# Mutating a nanobody against a DUF4258 protein

The target is a DUF4258 domain-containing protein from the Terrabacteria group, and the sequence used may be just one domain of it. The binding site spans strands, loops and a helical stretch, mixing charged side chains with aromatic and aliphatic ones.

Target sequence: MSEGPDYAELRRIFEAKQYVLTAHASSRAIERDIDDFEIEEAVLAGSVIEDYPDDKYSPSCLILGRTRRGRILHVHLCYPPTVKVITVYEPSPDEWESDLKTRKS

Starting nanobody: QVQLVESGGGLVQPGGSLRLSCAASGITYRINEMGWYRQAPGKQRELVARSELFAPKEYADSVKGRFTISRDNDKSTVYLQMNSLKPEDTAVYYCNIKEFDPSIGDFLESWGQGTQVTVSS

Structure prediction before any mutation:
Amino acid sequence: MSEGPDYAELRRIFEAKQYVLTAHASSRAIERDIDDFEIEEAVLAGSVIEDYPDDKYSPSCLILGRTRRGRILHVHLCYPPTVKVITVYEPSPDEWESDLKTRKS
Amino acid sequence: QVQLVESGGGLVQPGGSLRLSCAASGITYRINEMGWYRQAPGKQRELVARSELFAPKEYADSVKGRFTISRDNDKSTVYLQMNSLKPEDTAVYYCNIKEFDPSIGDFLESWGQGTQVTVSS
Repeated sequence: MSEGPDYAELRRIFEAKQYVLTAHASSRAIERDIDDFEIEEAVLAGSVIEDYPDDKYSPSCLILGRTRRGRILHVHLCYPPTVKVITVYEPSPDEWESDLKTRKS
Repeated sequence: QVQLVESGGGLVQPGGSLRLSCAASGITYRINEMGWYRQAPGKQRELVARSELFAPKEYADSVKGRFTISRDNDKSTVYLQMNSLKPEDTAVYYCNIKEFDPSIGDFLESWGQGTQVTVSS
């Protein structure tokens, strides 16, 4: 039984702007025309759709969220106490079921 | 020390096909991204195709519909299937990987030495 991430703490960190965008995440956000406010909106209004607590390098999760303008984003980030956004993108139906939460095999 | 070995390049006629391979060894962390870049003489290196763990595969506009990137994680190998080749695809093709290093919270990037692809009649 997975306990999942401490999303309340994640929300608090994002509300306080105490997260970090990795250089990679910043570069990909620029390439994908995703601004920092959209990342924040997606995390704060979103939900964890995949959880990687046993990732041997750093526990992480994937969040699905809708921005204020209606854009759907996936945000991959590390768990507290050091929250870093690893990457961000718009999910594709080529890789995800129509709910954009379930991976296609 | 990470090593990337590209293969599969060569001379091909316009309209032909080639399949590039890049085998990685000496990997320390999880490979988060594998990709192909190319550089023609006198030009800057440009992205051709990229495969991330979670994001959709990405292709340069000039190769969409003709090139396909794929991975074999068991062999730590990335492939580029190149169909309908054109003279403008002539370049040295480089394999690139990025490993996420959690101790620095960022990526380590490694490059192959390149394989020549020449498309000419």

Residues are numbered sequentially along each chain, without an antibody numbering scheme. Every structure and outcome here is a computed prediction, with no affinity experiment behind it. Each round mutates the working design, the best so far, and is compared with it.

## Round 1: isoleucine 31 to tryptophan, phenylalanine 100 to tyrosine, aspartate 101 to glycine

The variant ranks higher and becomes the working design. In CDR1, where Ile31 had no stable contact, the larger Trp31 rests against target Tyr52 and His76 and hydrogen-bonds to target Asp55. In CDR3, Tyr100 keeps target Ile86 and exchanges Cys78 for His24, while Gly101 only grazes the surface. The pose also shifts, and no single mutation can take the credit.

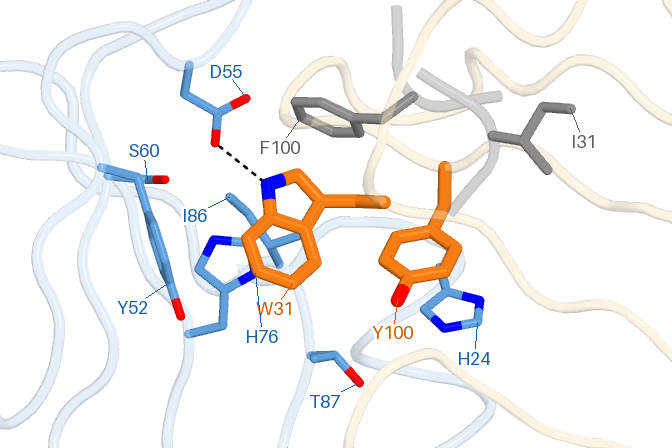
Trp31 and Tyr100 (orange) replace isoleucine and phenylalanine (gray) near target His24, Tyr52, Asp55, His76 and Ile86 (blue). The close-ups each come from a single predicted structure, whose polar contacts are dashed; the text follows the consensus of the predictions, so the two can differ.

## Round 2: threonine 28 to isoleucine, tyrosine 29 to histidine

The ranking hardly moves, so the working design stays. Ile28 cannot make threonine's hydrogen bond to target Lys56. His29 gives up tyrosine's contacts with target Asp55 and Tyr57 but hydrogen-bonds to Lys56, and binder Arg30 pairs with Asp55, which may compensate.

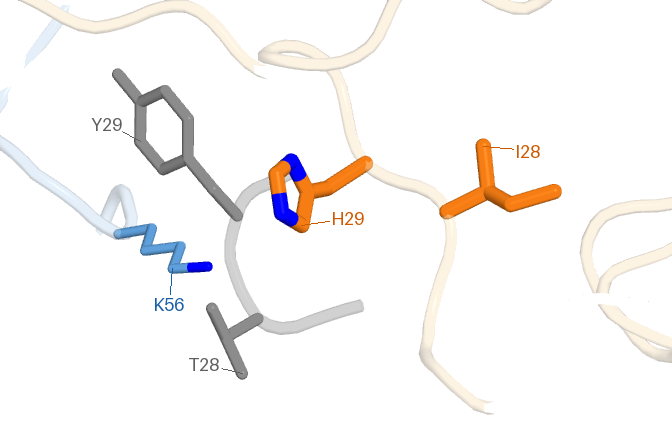
Ile28 and His29 near target Lys56, with the old binder overlaid on the new pose.

## Round 3: tryptophan 31 to phenylalanine, glycine 101 to alanine

The calculation has no clear preference, and neither mutation is kept. Phe31 lacks the ring NH that can bond to target Asp55, but in a shifted pose it lies against target Ser58, Ser60 and His76. Ala101 makes no lasting contact. Another aromatic ring seems acceptable at 31.

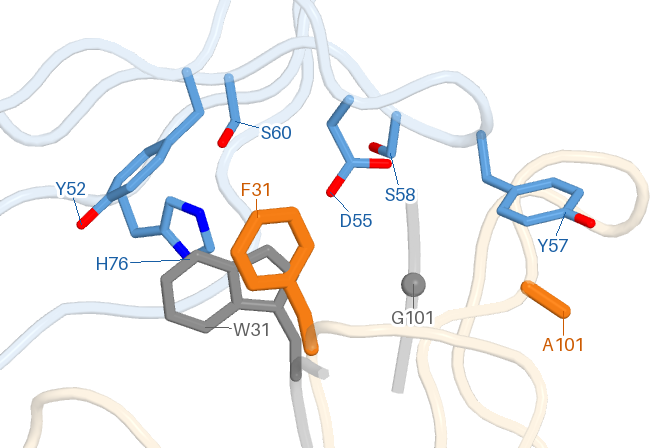
Tryptophan 31 to phenylalanine and glycine 101 to alanine, with target Tyr52, Asp55, Ser58, Ser60 and His76.

## Round 4: arginine 50 to asparagine

This mutation is strongly disfavored and is dropped. Arg50, in CDR2, forms a salt bridge with target Glu31 and lies against target Arg28 despite their like charges. With short, neutral asparagine, no reliable complex is predicted, suggesting that arginine's reach and charge matter.

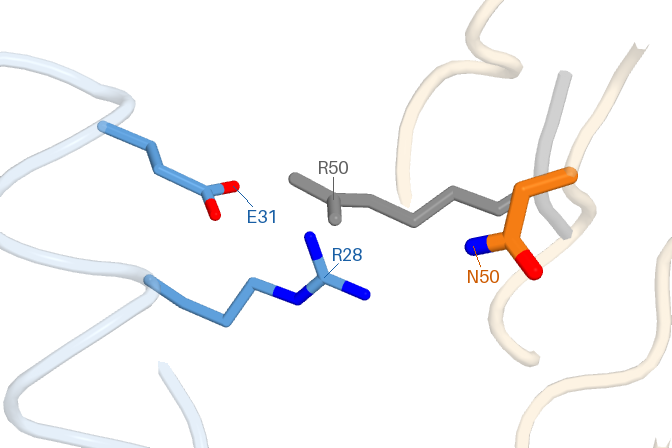
Arginine 50 to asparagine, beside target Arg28 and Glu31.

## Round 5: tyrosine 29 to leucine

Leucine ranks lower, so tyrosine stays. Tyr29 lies along target Asp55, Lys56 and Tyr57 and hydrogen-bonds to Asp55, whereas Leu29 holds on to none of them. Unlike histidine, leucine has neither a flat ring nor a polar group, which probably suits this loop poorly.

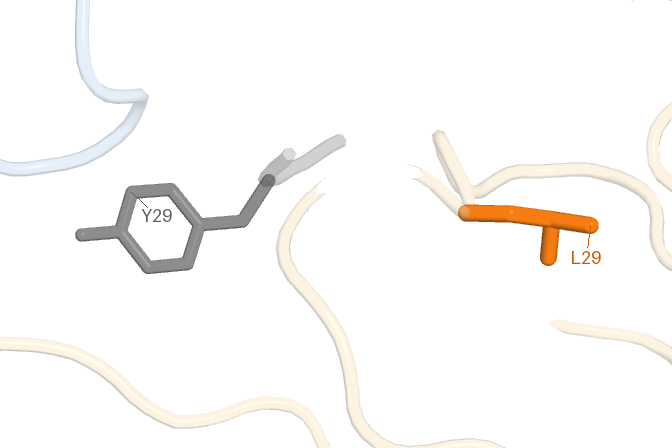
Tyrosine 29 to leucine, with the old binder overlaid on the new pose.

## Round 6: glutamate 52 to histidine

The variant ranks far lower and is discarded. Binder Glu52 hydrogen-bonds to target His24 and Thr87 and forms a salt bridge with target Arg32. Histidine lacks the negative charge that likely anchors this network, and the calculation finds no dependable pose.

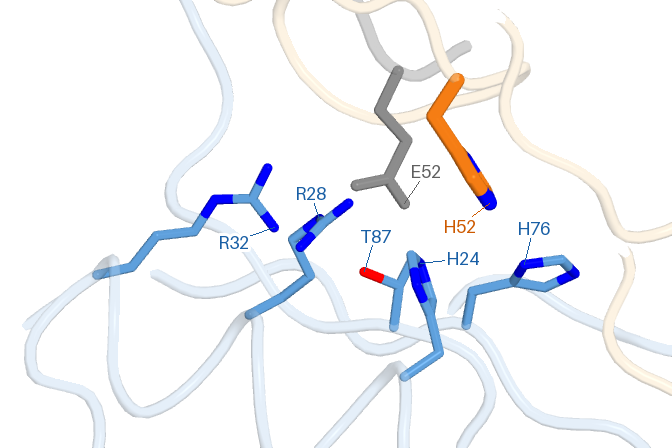
Glutamate 52 to histidine, among target His24, Arg28, Arg32 and Thr87.

## Round 7: glutamate 52 to leucine, phenylalanine 54 to leucine

The calculation strongly disfavors the pair, and neither is retained. Leu52 cannot reproduce glutamate's polar bonds, and Leu54 removes the ring that rested on target Arg103. No trustworthy pose emerges. Losing the acid could be enough, although the mutations are not separated here.

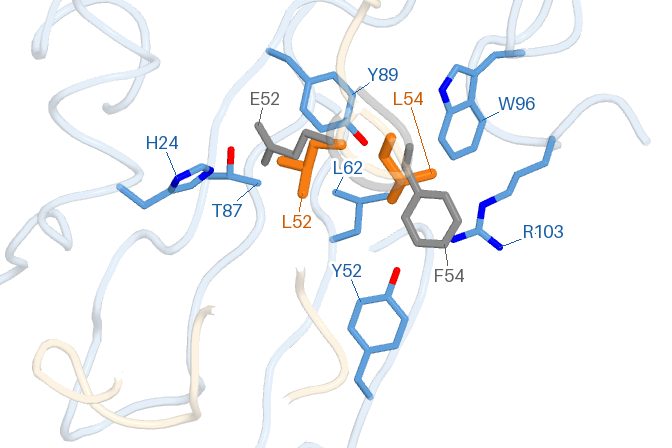
Leu52 and Leu54, overlaid on the earlier pose, near target His24, Thr87, Tyr89 and Arg103.

## Round 8: phenylalanine 54 to glycine

Glycine is favored and enters the working design. The ring's contact with target Arg103 disappears, but the binder's backbone now hydrogen-bonds to target Trp96 and to the backbone of target Ser92. Removing the side chain apparently lets CDR2 settle closer to this loop.

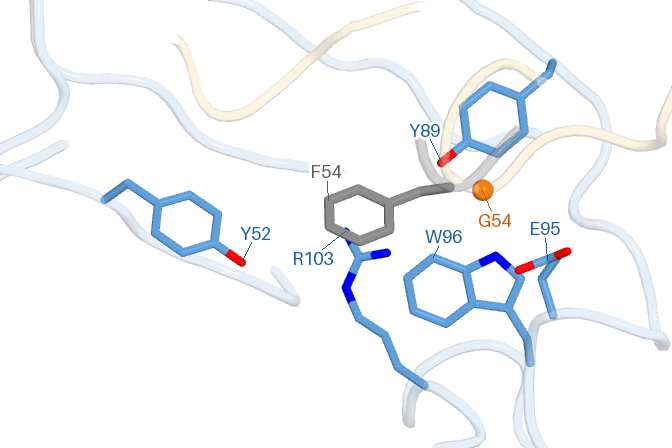
Phenylalanine 54 to glycine, near target Tyr89, Glu95, Trp96 and Arg103.

## Round 9: arginine 50 to glutamate

The charge reversal ranks much lower and is not kept. Glu50 turns the like-charge encounter with target Arg28 into a salt bridge, but the bridge to target Glu31 is gone. The pose shifts, and binder Glu58 loses target Arg32. Relieving one apparent repulsion seems to cost more than it returns.

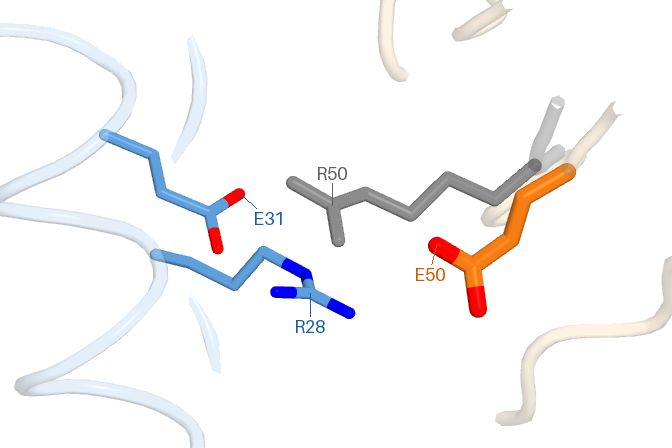
Arginine 50 to glutamate, with target Arg28 and Glu31.

## Round 10: tryptophan 31 to leucine

Leucine is disfavored, and tryptophan remains. Trp31 now touches target Tyr52, Leu62, His76 and Arg103, with a hydrogen bond to His76. Leu31 reaches only target His76 and Ile86, and neighboring CDR1 contacts loosen. This patch appears to prefer a broad ring.

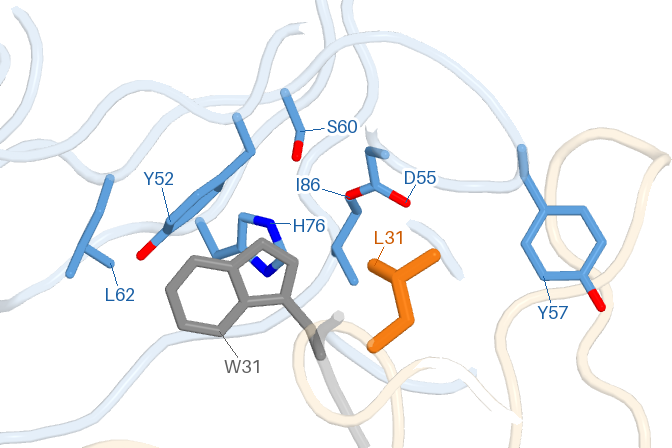
Tryptophan 31 to leucine, near target Tyr52, Leu62, His76 and Ile86.

## Round 11: glutamate 52 to aspartate, tyrosine 100 to methionine

The result is essentially a tie, leaving the working design unchanged. The shorter Asp52 loses the hydrogen bonds to target His24 and Thr87 but keeps the salt bridge with target Arg32. Met100 covers target Ile86, as tyrosine did. Charge at 52 and nonpolar contact at 100 may be the essentials.

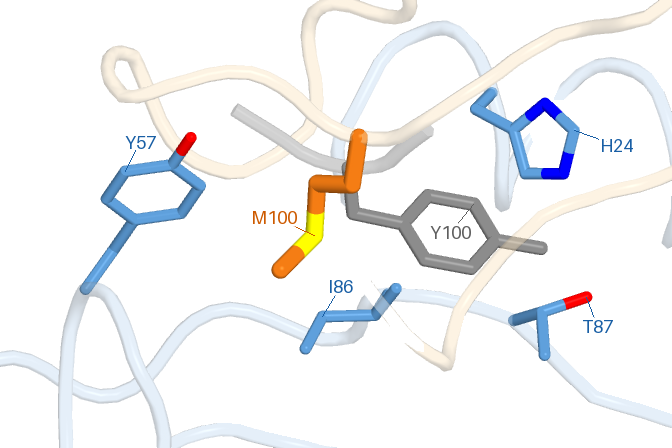
Tyrosine 100 to methionine, near target His24, Tyr57, Ile86 and Thr87.

## Round 12: tryptophan 31 to methionine

Methionine ranks lower and is set aside. Its flexible chain finds no stable partner where the indole covered target Tyr52 and His76, and binder Thr28 loses its bond to target Lys56. Hydrophobicity alone seems insufficient here.

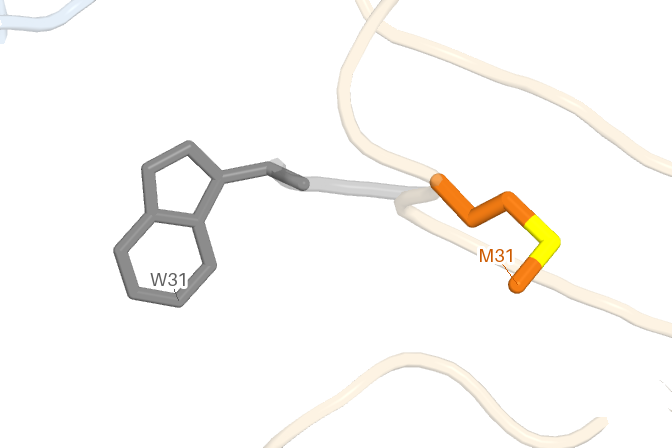
Tryptophan 31 to methionine, with the old binder overlaid on the new pose.

## Round 13: proline 102 to glycine

The calculation favors this mutation, and it is carried forward. Pro102 leaned on target Tyr57, whereas Gly102 makes a backbone hydrogen bond to target Lys84. Proline restricts the backbone, so glycine plausibly frees CDR3 to reach that lysine.

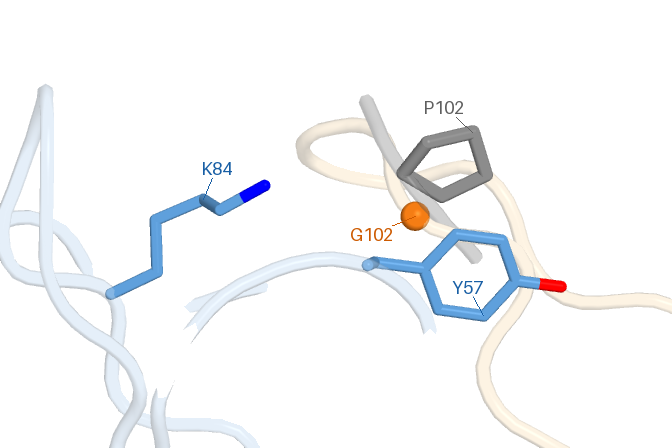
Proline 102 to glycine, with target Tyr57 and Lys84.

## Round 14: tyrosine 29 to isoleucine

Isoleucine ranks far lower, and the working design stands. Tyr29's hydrogen bond to target Asp55 and its packing against that loop and target His76 all vanish. Binder Thr28 and Arg30 lose partners too. As with leucine, an aliphatic side chain seems unable to hold CDR1 in place.

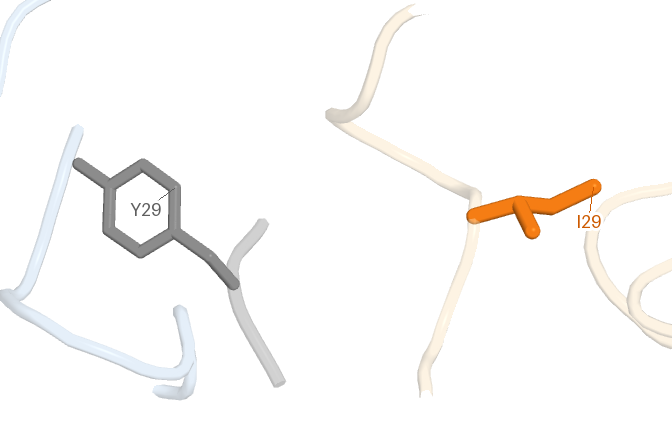
Tyrosine 29 to isoleucine, with the old binder overlaid on the new pose.

## Round 15: leucine 53 to glutamate, serine 103 to glycine

This pair ranks higher and joins the working design. Leu53 only brushed target Tyr89, while Glu53 forms a salt bridge with target Arg103. Binder position 103 stays marginal, near target Lys84. The new bridge is the likelier cause, though it is not tested alone, and it comes as binder Arg30 leaves target Asp55 and nears target Arg103.

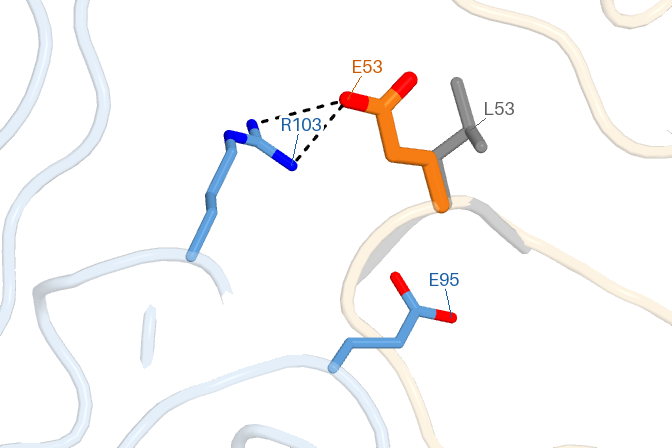
Leucine 53 to glutamate, near target Glu95 and Arg103.

## Round 16: threonine 28 to glutamine, glycine 54 to tryptophan, glycine 101 to leucine

The combination is heavily disfavored and is abandoned. Gln28 still reaches target Lys56, through a backbone hydrogen bond, and Leu101 meets target Tyr57. Trp54 packs against target Tyr89, Trp96 and Arg103 but loses glycine's bonds to target Ser92 and Glu95. Binder Glu53 and Gly102 also lose their bonds. Added bulk may displace these polar contacts, but no one mutation can be blamed.

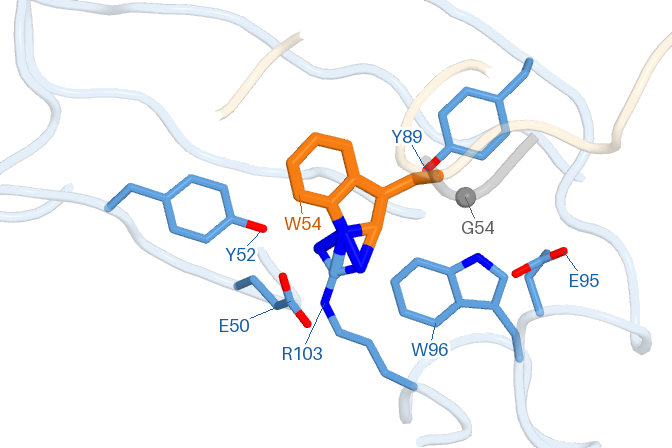
Glycine 54 to tryptophan, among target Tyr89, Glu95, Trp96 and Arg103.

## Round 17: threonine 28 to tryptophan

Tryptophan ranks lower, so threonine is retained. The hydrogen bond to target Lys56 goes, and the ring gains no stable contact. Ile28 also lost that bond without penalty, though alongside His29, so the bond alone may not explain the drop.

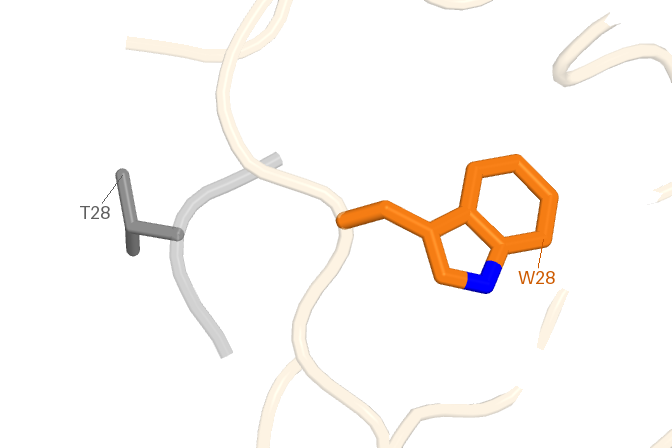
Threonine 28 to tryptophan, with the old binder overlaid on the new pose.

## Round 18: glycine 54 to phenylalanine, tyrosine 100 to phenylalanine

Restoring both original residues is disfavored, and the working design holds. Phe54 touches target Tyr89 and Arg103 but gives up the backbone bonds to target Ser92 and Glu95. Phe100 keeps target Ile86 while moving from His24 and Thr87 toward Tyr57 and Cys78. Round 8 points to position 54, though either change could contribute.

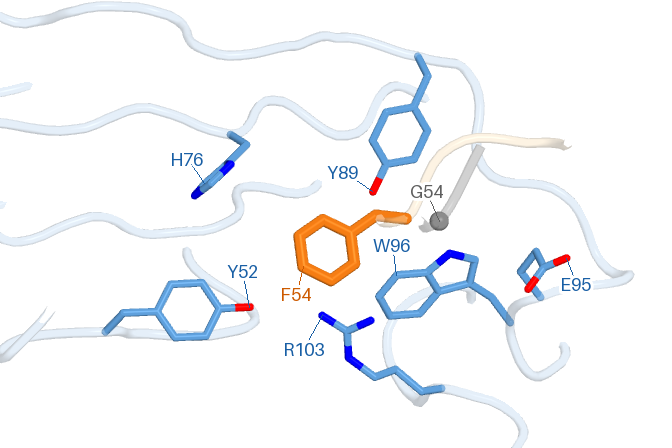
Glycine 54 to phenylalanine, near target Tyr89, Glu95, Trp96 and Arg103.

## The final design

The best design is the one from round 15, carrying Trp31, Glu53, Gly54, Tyr100, Gly101, Gly102 and Gly103. It ranks far above the start, and its interface is predicted with confidence.

Final nanobody: QVQLVESGGGLVQPGGSLRLSCAASGITYRWNEMGWYRQAPGKQRELVARSEEGAPKEYADSVKGRFTISRDNDKSTVYLQMNSLKPEDTAVYYCNIKEYGGGIGDFLESWGQGTQVTVSS

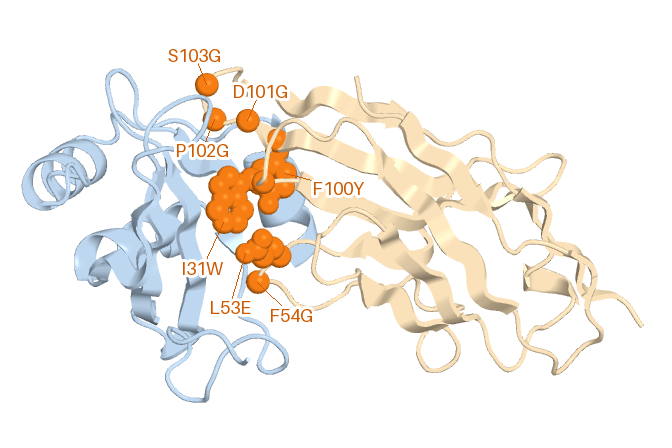
The final complex, with the target pale blue, the binder pale orange and the mutated side chains as orange spheres.

## What this target wants

In CDR1, the predictions favor a polar ring at 29 for the target's Asp55 to Tyr57 loop, and an aromatic residue at 31 over target Tyr52 and His76.

In CDR2, they favor arginine at 50 facing target Glu31, an acid at 52 facing target Arg32, and probably glutamate at 53 for target Arg103. Glycine at 54 lets the backbone bond to target Ser92, Glu95 and Trp96.

In CDR3, they favor a sizable, largely nonpolar side chain at 100 against target Ile86, and glycine at 102 near target Lys84.

The calculation disfavors aliphatic residues at 29 or 31, tryptophan at 28, replacing Arg50, removing the charge at 52, and large rings at 54.